The target is a tetratricopeptide repeat protein from Actinomycetes.

Target sequence: MFNPDVISSLALDWTGDPYGRFRWAEGLFAQKKYREAARELQALIAEVSDDLDVRHGLLDARLLLARAQYHAAHLTRAEETCRQILADHPTEAYAALLLGRSLERQSRRDEAALVMARARALGAEV

Starting nanobody, numbered sequentially along the chain: QVQLQESGGGLVQAGGSLRLSCAASGRNLSFSPMGWYRQAPGKERELVATIYIGGLIGYADSVRGRFTIARDNAKNTVYLQMNSLNPEDTAVYYCNAKHEDMFSDPAEEYWGQGTQVTVSS

A model of the two together, with the target as the first chain:
Amino acid sequence: MFNPDVISSLALDWTGDPYGRFRWAEGLFAQKKYREAARELQALIAEVSDDLDVRHGLLDARLLLARAQYHAAHLTRAEETCRQILADHPTEAYAALLLGRSLERQSRRDEAALVMARARALGAEV
Amino acid sequence: QVQLQESGGGLVQAGGSLRLSCAASGRNLSFSPMGWYRQAPGKERELVATIYIGGLIGYADSVRGRFTIARDNAKNTVYLQMNSLNPEDTAVYYCNAKHEDMFSDPAEEYWGQGTQVTVSS
Repeated sequence: MFNPDVISSLALDWTGDPYGRFRWAEGLFAQKKYREAARELQALIAEVSDDLDVRHGLLDARLLLARAQYHAAHLTRAEETCRQILADHPTEAYAALLLGRSLERQSRRDEAALVMARARALGAEV
Repeated sequence: QVQLQESGGGLVQAGGSLRLSCAASGRNLSFSPMGWYRQAPGKERELVATIYIGGLIGYADSVRGRFTIARDNAKNTVYLQMNSLNPEDTAVYYCNAKHEDMFSDPAEEYWGQGTQVTVSS
């Protein structure tokens, strides 16, 4: 019997091809091949978006995509990805933080300040 | 300074269960993938389980169905529930976290000191 205070994500346990592709993209990201990682993640997300069980694991793929876009200096795309994540997951503090940082790199101070306040309220350390 | 402290290891008979905990301090790691690795005597360290910030989980094939990883972000802690243990699970288990300052610092990887798990037949 699982402890109800312990988060279990057995339903989010990807196996096989989608997980292998996520790990491949993660490897590209670790090698600082950010554009390549983003392309792999975009393809992965597009191919698995219709499967409800795999859809729950898409949050981590979308977060890594946004990170890859941010580091590739594709800041408008990173902004868009973060906003899409927040539309589906309004309390995702990491997406709010990354959105705020993307806006800061675009010199959009007033917009960034609002989003950074949201990130702090969700528990992010800024 | 980030510190990872494992606990919950020990001696257990085959078929038994243990629950490992890894408490993080010095930084909130809820925004970092965390996981467990193990190293048996004479073998290389191997991945056991990883949990990502959005809840995606990966398990090594040798532990799938027997081990469960979970995290409690409020306690800055990750757990490994190990069921149906067998002697081949005997190893030192290490907690791992990958942290990246998104903007200026190189990616950093943190390791605990390890906790011994010994499964007797």

All structures and binding effects here come from computation rather than measurement.

## Mutant 1

Problem: What does F103->M, in the binder's CDR3, do to the starting design?

Solution: The mutant ranks higher and becomes the working design. The phenylalanine lies against target Y70 and R101, whereas methionine only grazes R101, so the contacts do not explain the gain.

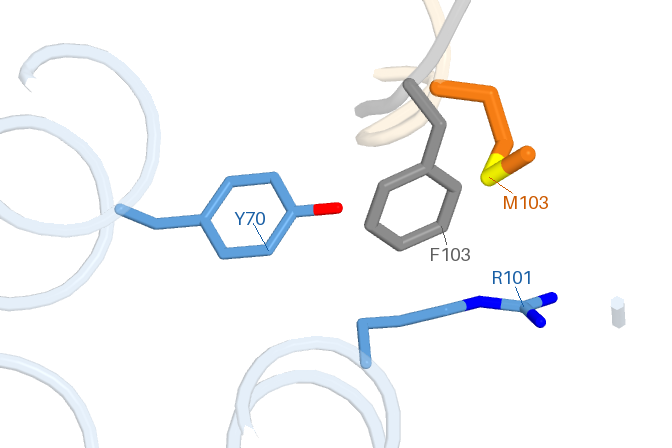
F103->M beside target Y70 and R101, with the old side chain gray, the new one orange and target residues blue. The close-ups each come from a single predicted structure, whose polar contacts are dashed; the text follows the consensus of the predictions, so the two can differ.

## Mutant 2

Problem: How does Y52->P/G55->Y/G58->R in CDR2 fare?

Solution: It ranks far lower and is dropped. Proline gives up the tyrosine's hydrogen bond to target E26 and its packing on F22. Although binder Y55 reaches target E92 and binder R58 pairs with E26, the pose shifts, and binder I53 and G54 lose their backbone hydrogen bonds to target D60. Disturbing that anchor may outweigh the new contacts.

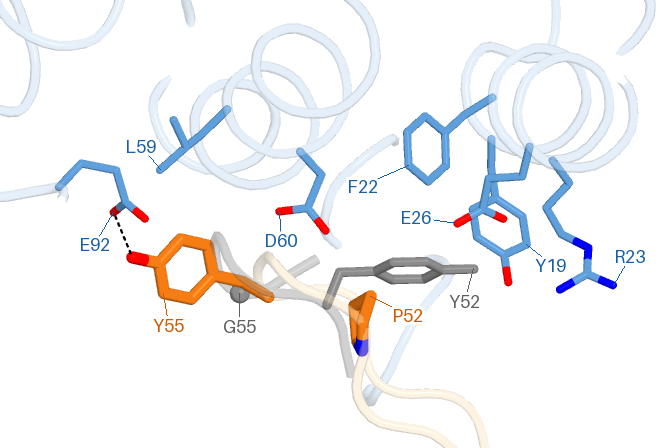
Y52->P/G55->Y with target F22, E26, L59, D60 and E92.

## Mutant 3

Problem: What follows from G54->L in CDR2?

Solution: Binding is predicted to be weaker, so glycine stays. Leucine keeps the backbone bond to target D60 and adds packing on L59, D60, L63 and E92, but binder M102 loses contact with target Y70. Extra bulk here may unsettle the fit elsewhere.

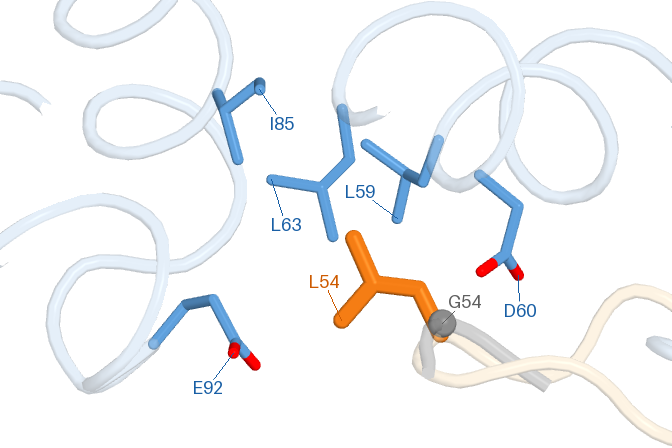
G54->L with target L59, D60, L63 and E92.

## Mutant 4

Problem: Where does Y52->F/L56->V/D105->P, spanning CDR2 and CDR3, rank?

Solution: Far lower, and it is set aside. Phenylalanine lacks the hydroxyl that bonds to target E26, the shorter valine no longer reaches target W14 or F22, and proline loses the aspartate's contact with target K32 and hydrogen bond to Y34. Any of these losses could contribute.

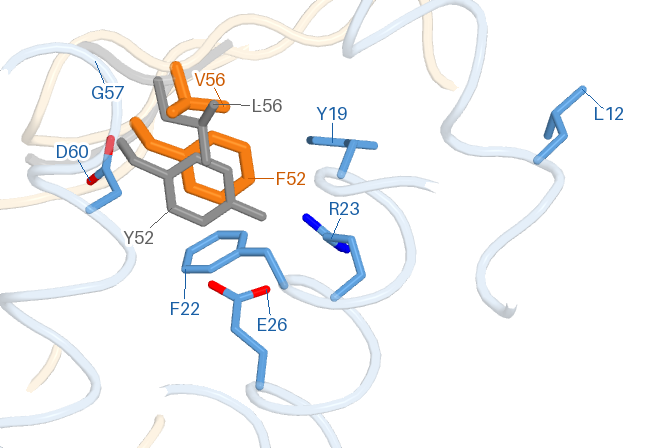
Y52->F/L56->V with target Y19, F22, R23, E26 and D60.

## Mutant 5

Problem: What is the effect of Y52->R/I57->A/D105->R, in the same two loops?

Solution: This mutant is predicted to bind more tightly and becomes the working design. In a shifted pose, binder R52 forms a salt bridge with target E26 and a hydrogen bond to Y19, despite the like charge of nearby target R23. Binder A57 only brushes the target, and R105 has no lasting contact. The salt bridge is a plausible cause, but no mutation is isolated.

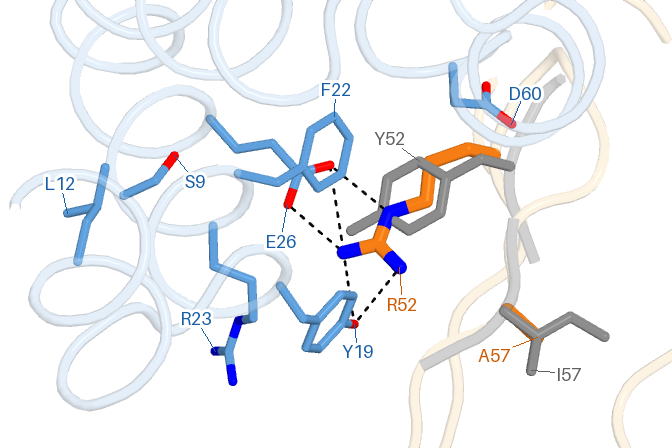
Y52->R/I57->A with target Y19, F22, R23, E26 and D60.

## Mutant 6

Problem: Does M102->I in CDR3 change the ranking?

Solution: It stays about level, and methionine is retained. Isoleucine covers the same target patch of Y70, Y94, L97 and L98, though it loses the backbone bond to Y70 and the packing on R101. Either hydrophobic side chain seems to suit this surface.

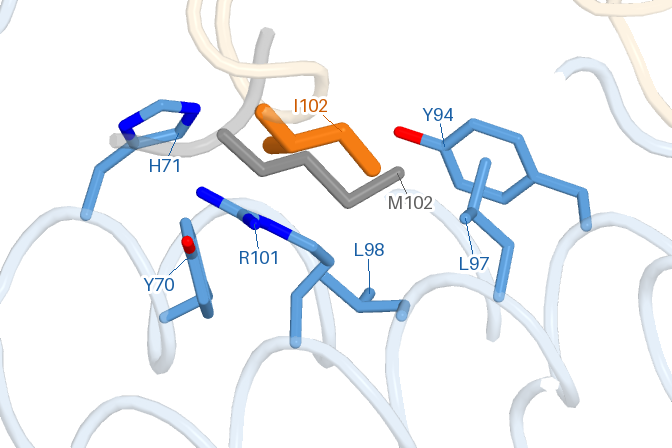
M102->I with target Y70, Y94, L97, L98 and R101.

## Mutant 7

Problem: How does F31->H in CDR1 compare with the working design?

Solution: It ranks far lower and is dropped. Phenylalanine rests on target A93, Y94, G123 and A124, while the histidine mutant cannot be placed reliably. This largely nonpolar patch probably suits a smaller, polar ring poorly.

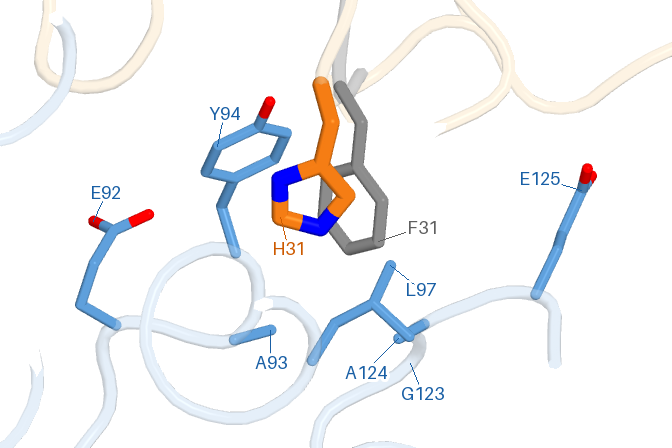
F31->H laid onto the earlier design's pose, with target A93, Y94, G123 and A124.

## Mutant 8

Problem: What happens with N28->R/G58->N/E100->V, one mutation in each CDR?

Solution: The ranking falls steeply, and none is kept. With the pose uncertain, new contacts cannot be read. Valine cannot reproduce the glutamate's salt bridge to target R67 or its hydrogen bond to H71, a possible cause, though the other mutations may contribute.

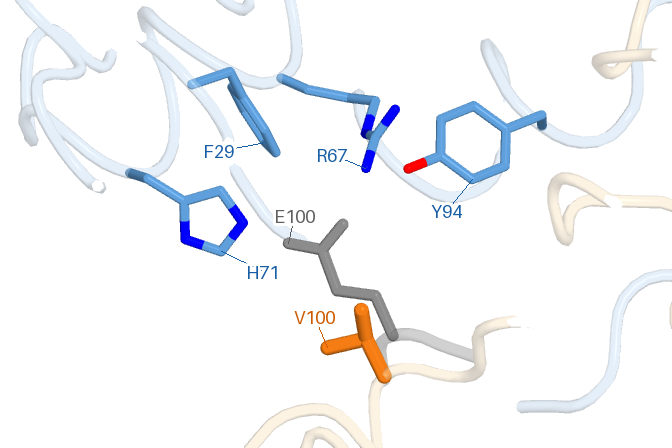
E100->V laid onto the earlier design's pose, with target R67 and H71.

## Mutant 9

Problem: How does I53->L in CDR2 affect the design?

Solution: Predicted binding is much weaker, so isoleucine stays. Leucine still touches target L63 and Y94, but the backbone bond to D60 disappears, as does the packing of binder R52 on D60. Isoleucine branches closer to the backbone, which may help hold the loop in its bonding shape.

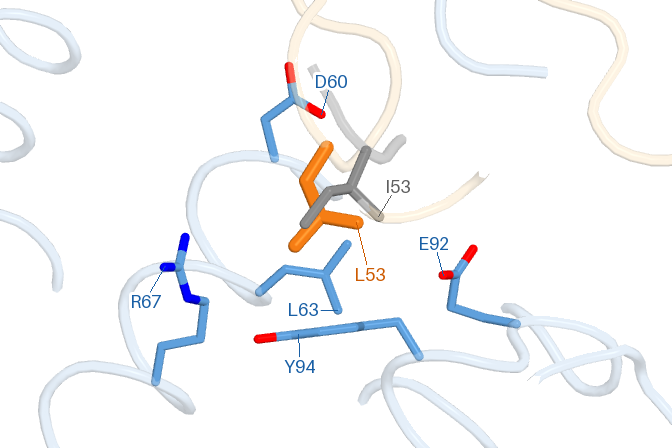
I53->L with target D60, L63 and Y94.

## Mutant 10

Problem: What does N28->R in CDR1 do alone?

Solution: The ranking is essentially unchanged, and asparagine remains. The pose shifts, but both residues touch target E125 and bond to it through their backbone, which needs no particular side chain. This suggests that mutant 8 owes its fall to G58->N, E100->V or the combination.

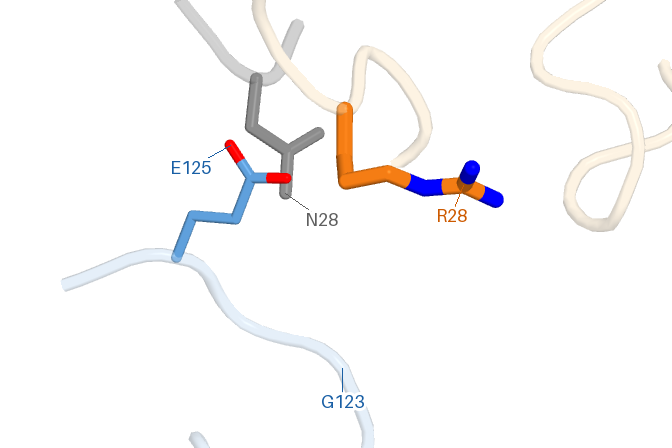
N28->R with target G123 and E125.

## Mutant 11

Problem: How does R52->M/G54->N/L56->H in CDR2 fare?

Solution: It ranks far lower and is discarded. No dependable pose emerges. Methionine removes the charge that pairs with target E26, asparagine adds bulk beside target D60, and histidine puts a polar ring where leucine meets target Y19 and F22. Their effects cannot be separated.

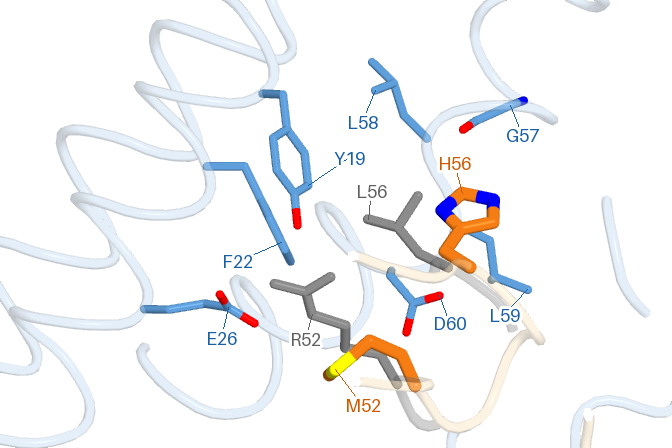
R52->M/L56->H laid onto the earlier design's pose, with target Y19, F22, E26 and D60.

## Mutant 12

Problem: What comes of R52->K in CDR2?

Solution: The mutant is predicted to bind much more weakly, so arginine stays. Lysine preserves the salt bridge to target E26 but loses Y19 and D60, and binder E100 lets go of target H71. Charge alone appears insufficient: a broad, flat group, as in arginine or the original tyrosine, may be needed to span E26 and D60.

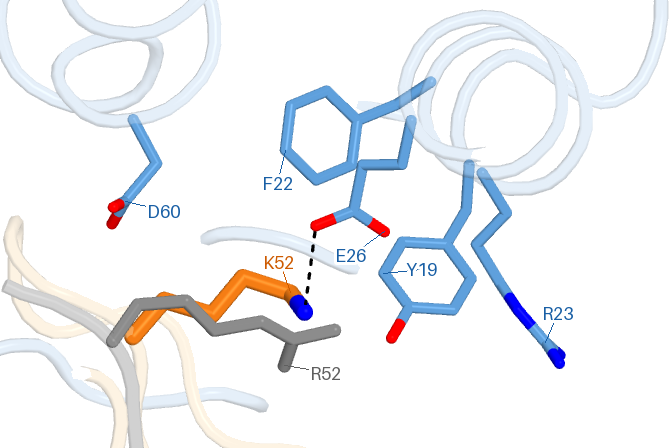
R52->K with target Y19, F22, E26 and D60.

## Mutant 13

Problem: Where does R52->F/I53->K/A57->I in CDR2 rank?

Solution: It falls far below the working design, which stands. The mutant has no trustworthy pose. Phenylalanine cannot form a salt bridge with target E26, and lysine brings a charge to the site where isoleucine packs on target L63 and Y94. Either could be costly.

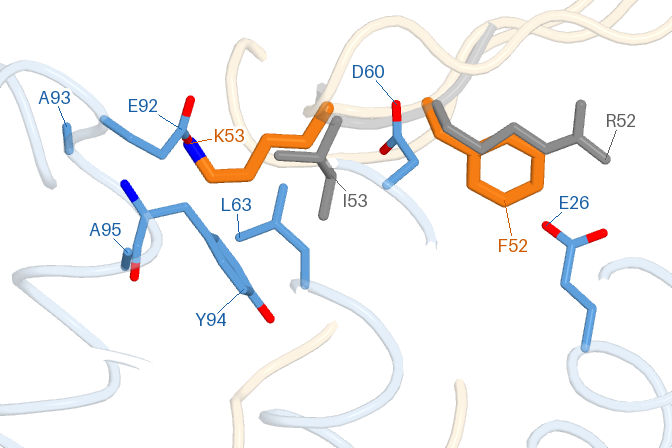
R52->F/I53->K laid onto the earlier design's pose, with target E26, D60, L63 and Y94.

## Mutant 14

Problem: What does R52->K/G55->Q/E100->D do across CDR2 and CDR3?

Solution: It ranks much lower and is not kept. Its placement is unreliable. Glutamine might crowd the loop at target D60, and the shorter aspartate might struggle to reach target R67, but R52->K already causes a large drop alone.

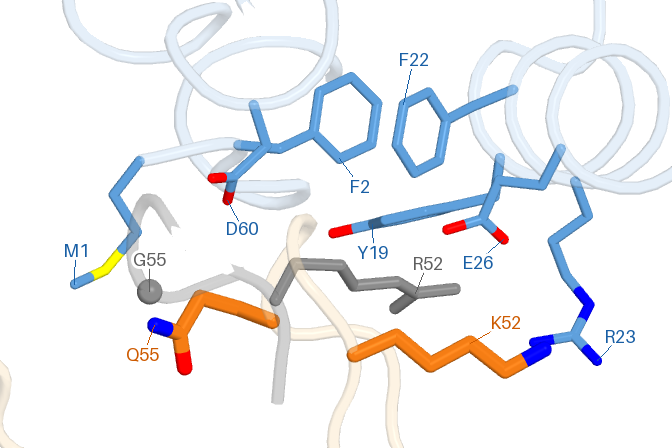
R52->K/G55->Q with target Y19, F22, E26 and D60.

## Mutant 15

Problem: How does G55->L/L56->R/S104->L, in CDR2 and CDR3, compare?

Solution: Far weaker binding is predicted, and the working design stays. No convincing pose is found. Binder G55 and L56 both bond to target D60 through their backbone, so added bulk and charge may disturb that grip. Binder S104 has no stable contact to lose.

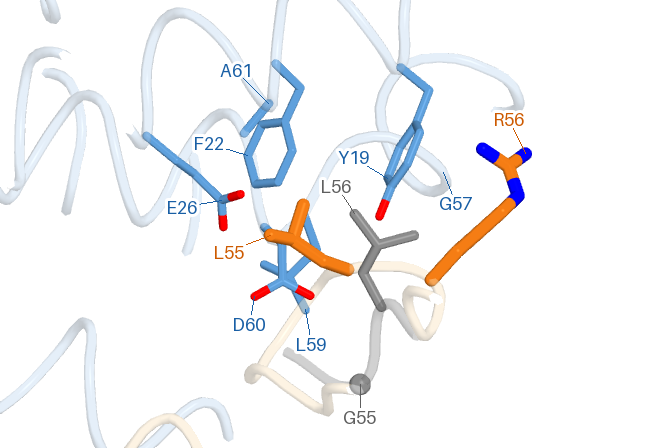
G55->L/L56->R laid onto the earlier design's pose, with target Y19, F22 and D60.

## Mutant 16

Problem: What results from P33->N/H99->Y/M102->I in CDR1 and CDR3?

Solution: The mutant ranks higher and becomes the working design. Binder I102 keeps the hydrophobic patch, with a backbone bond to target R101 in place of the one to Y70. Binder N33 only skims target R67, and Y99 makes no lasting contact. Since M102->I alone is neutral, the gain probably involves the other mutations, perhaps through loop shape.

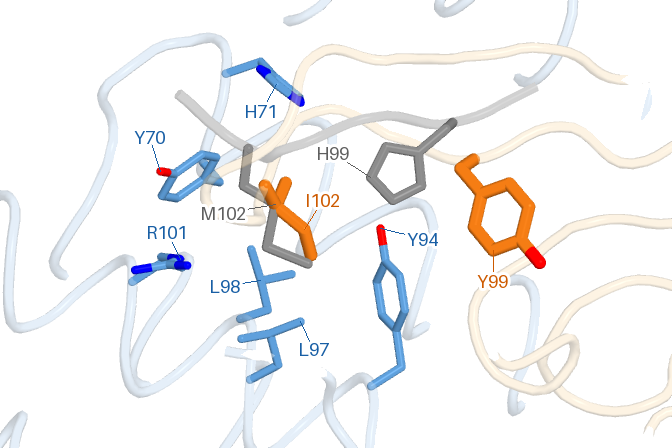
H99->Y/M102->I with target Y70, Y94, L97, L98 and R101.

## Mutant 17

Problem: What is the effect of A107->E in CDR3?

Solution: The two designs rank about equally, and alanine is kept. Neither residue contacts the target consistently, which likely explains the tolerance.

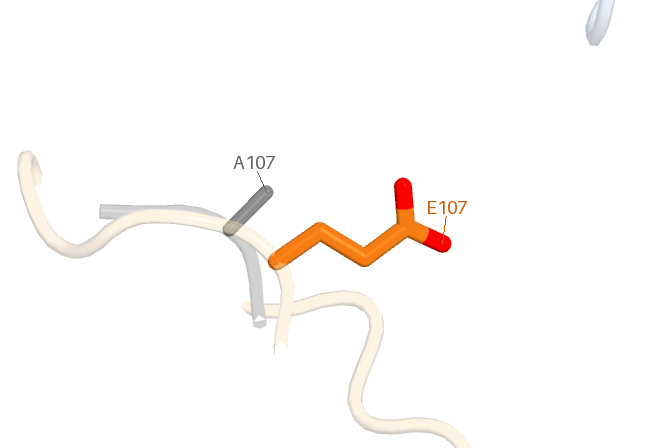
A107->E, with no target residue close enough to draw.

## What the target wants

The best design is mutant 16, which carries P33->N/Y52->R/I57->A/H99->Y/M102->I/F103->M/D105->R. It ranks far higher than the start, with a confidently predicted interface.

Final sequence: QVQLQESGGGLVQAGGSLRLSCAASGRNLSFSNMGWYRQAPGKERELVATIRIGGLAGYADSVRGRFTIARDNAKNTVYLQMNSLNPEDTAVYYCNAKYEDIMSRPAEEYWGQGTQVTVSS

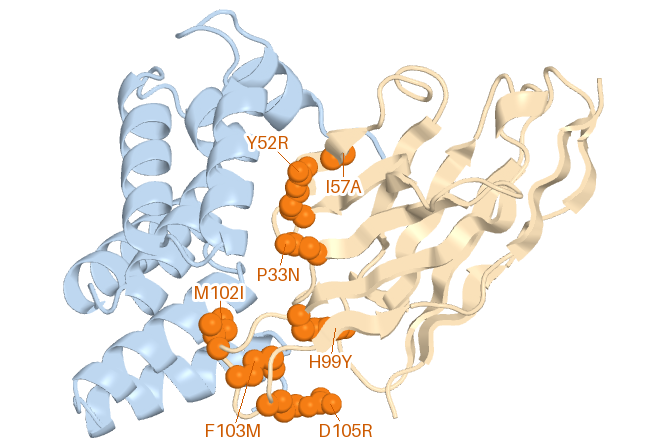
The final complex, with the target pale blue, the binder pale orange and side chains that differ from the start as orange spheres.

The predictions favor a CDR2 whose backbone grips target D60 from binder positions 53 to 56. That means isoleucine at 53 against target L63 and Y94, glycine at 54 and probably 55, and leucine at 56 against target Y19 and F22. At binder 52 they favor arginine, which links target E26, Y19 and D60. The evidence at 55 and 56 comes only from combined mutations.

Elsewhere, they favor phenylalanine at binder 31 on target A93 and Y94, isoleucine or methionine at 102 on target Y70, Y94, L97 and L98, and methionine over phenylalanine at 103. Glutamate at binder 100 pairs with target R67 and seems worth keeping, though it is never changed alone.

The predictions argue against histidine at binder 31, bulk at 54, and even the conservative swaps R52->K and I53->L. Extra contacts are no guarantee of a higher rank, especially when they come at the expense of the backbone bonds to target D60.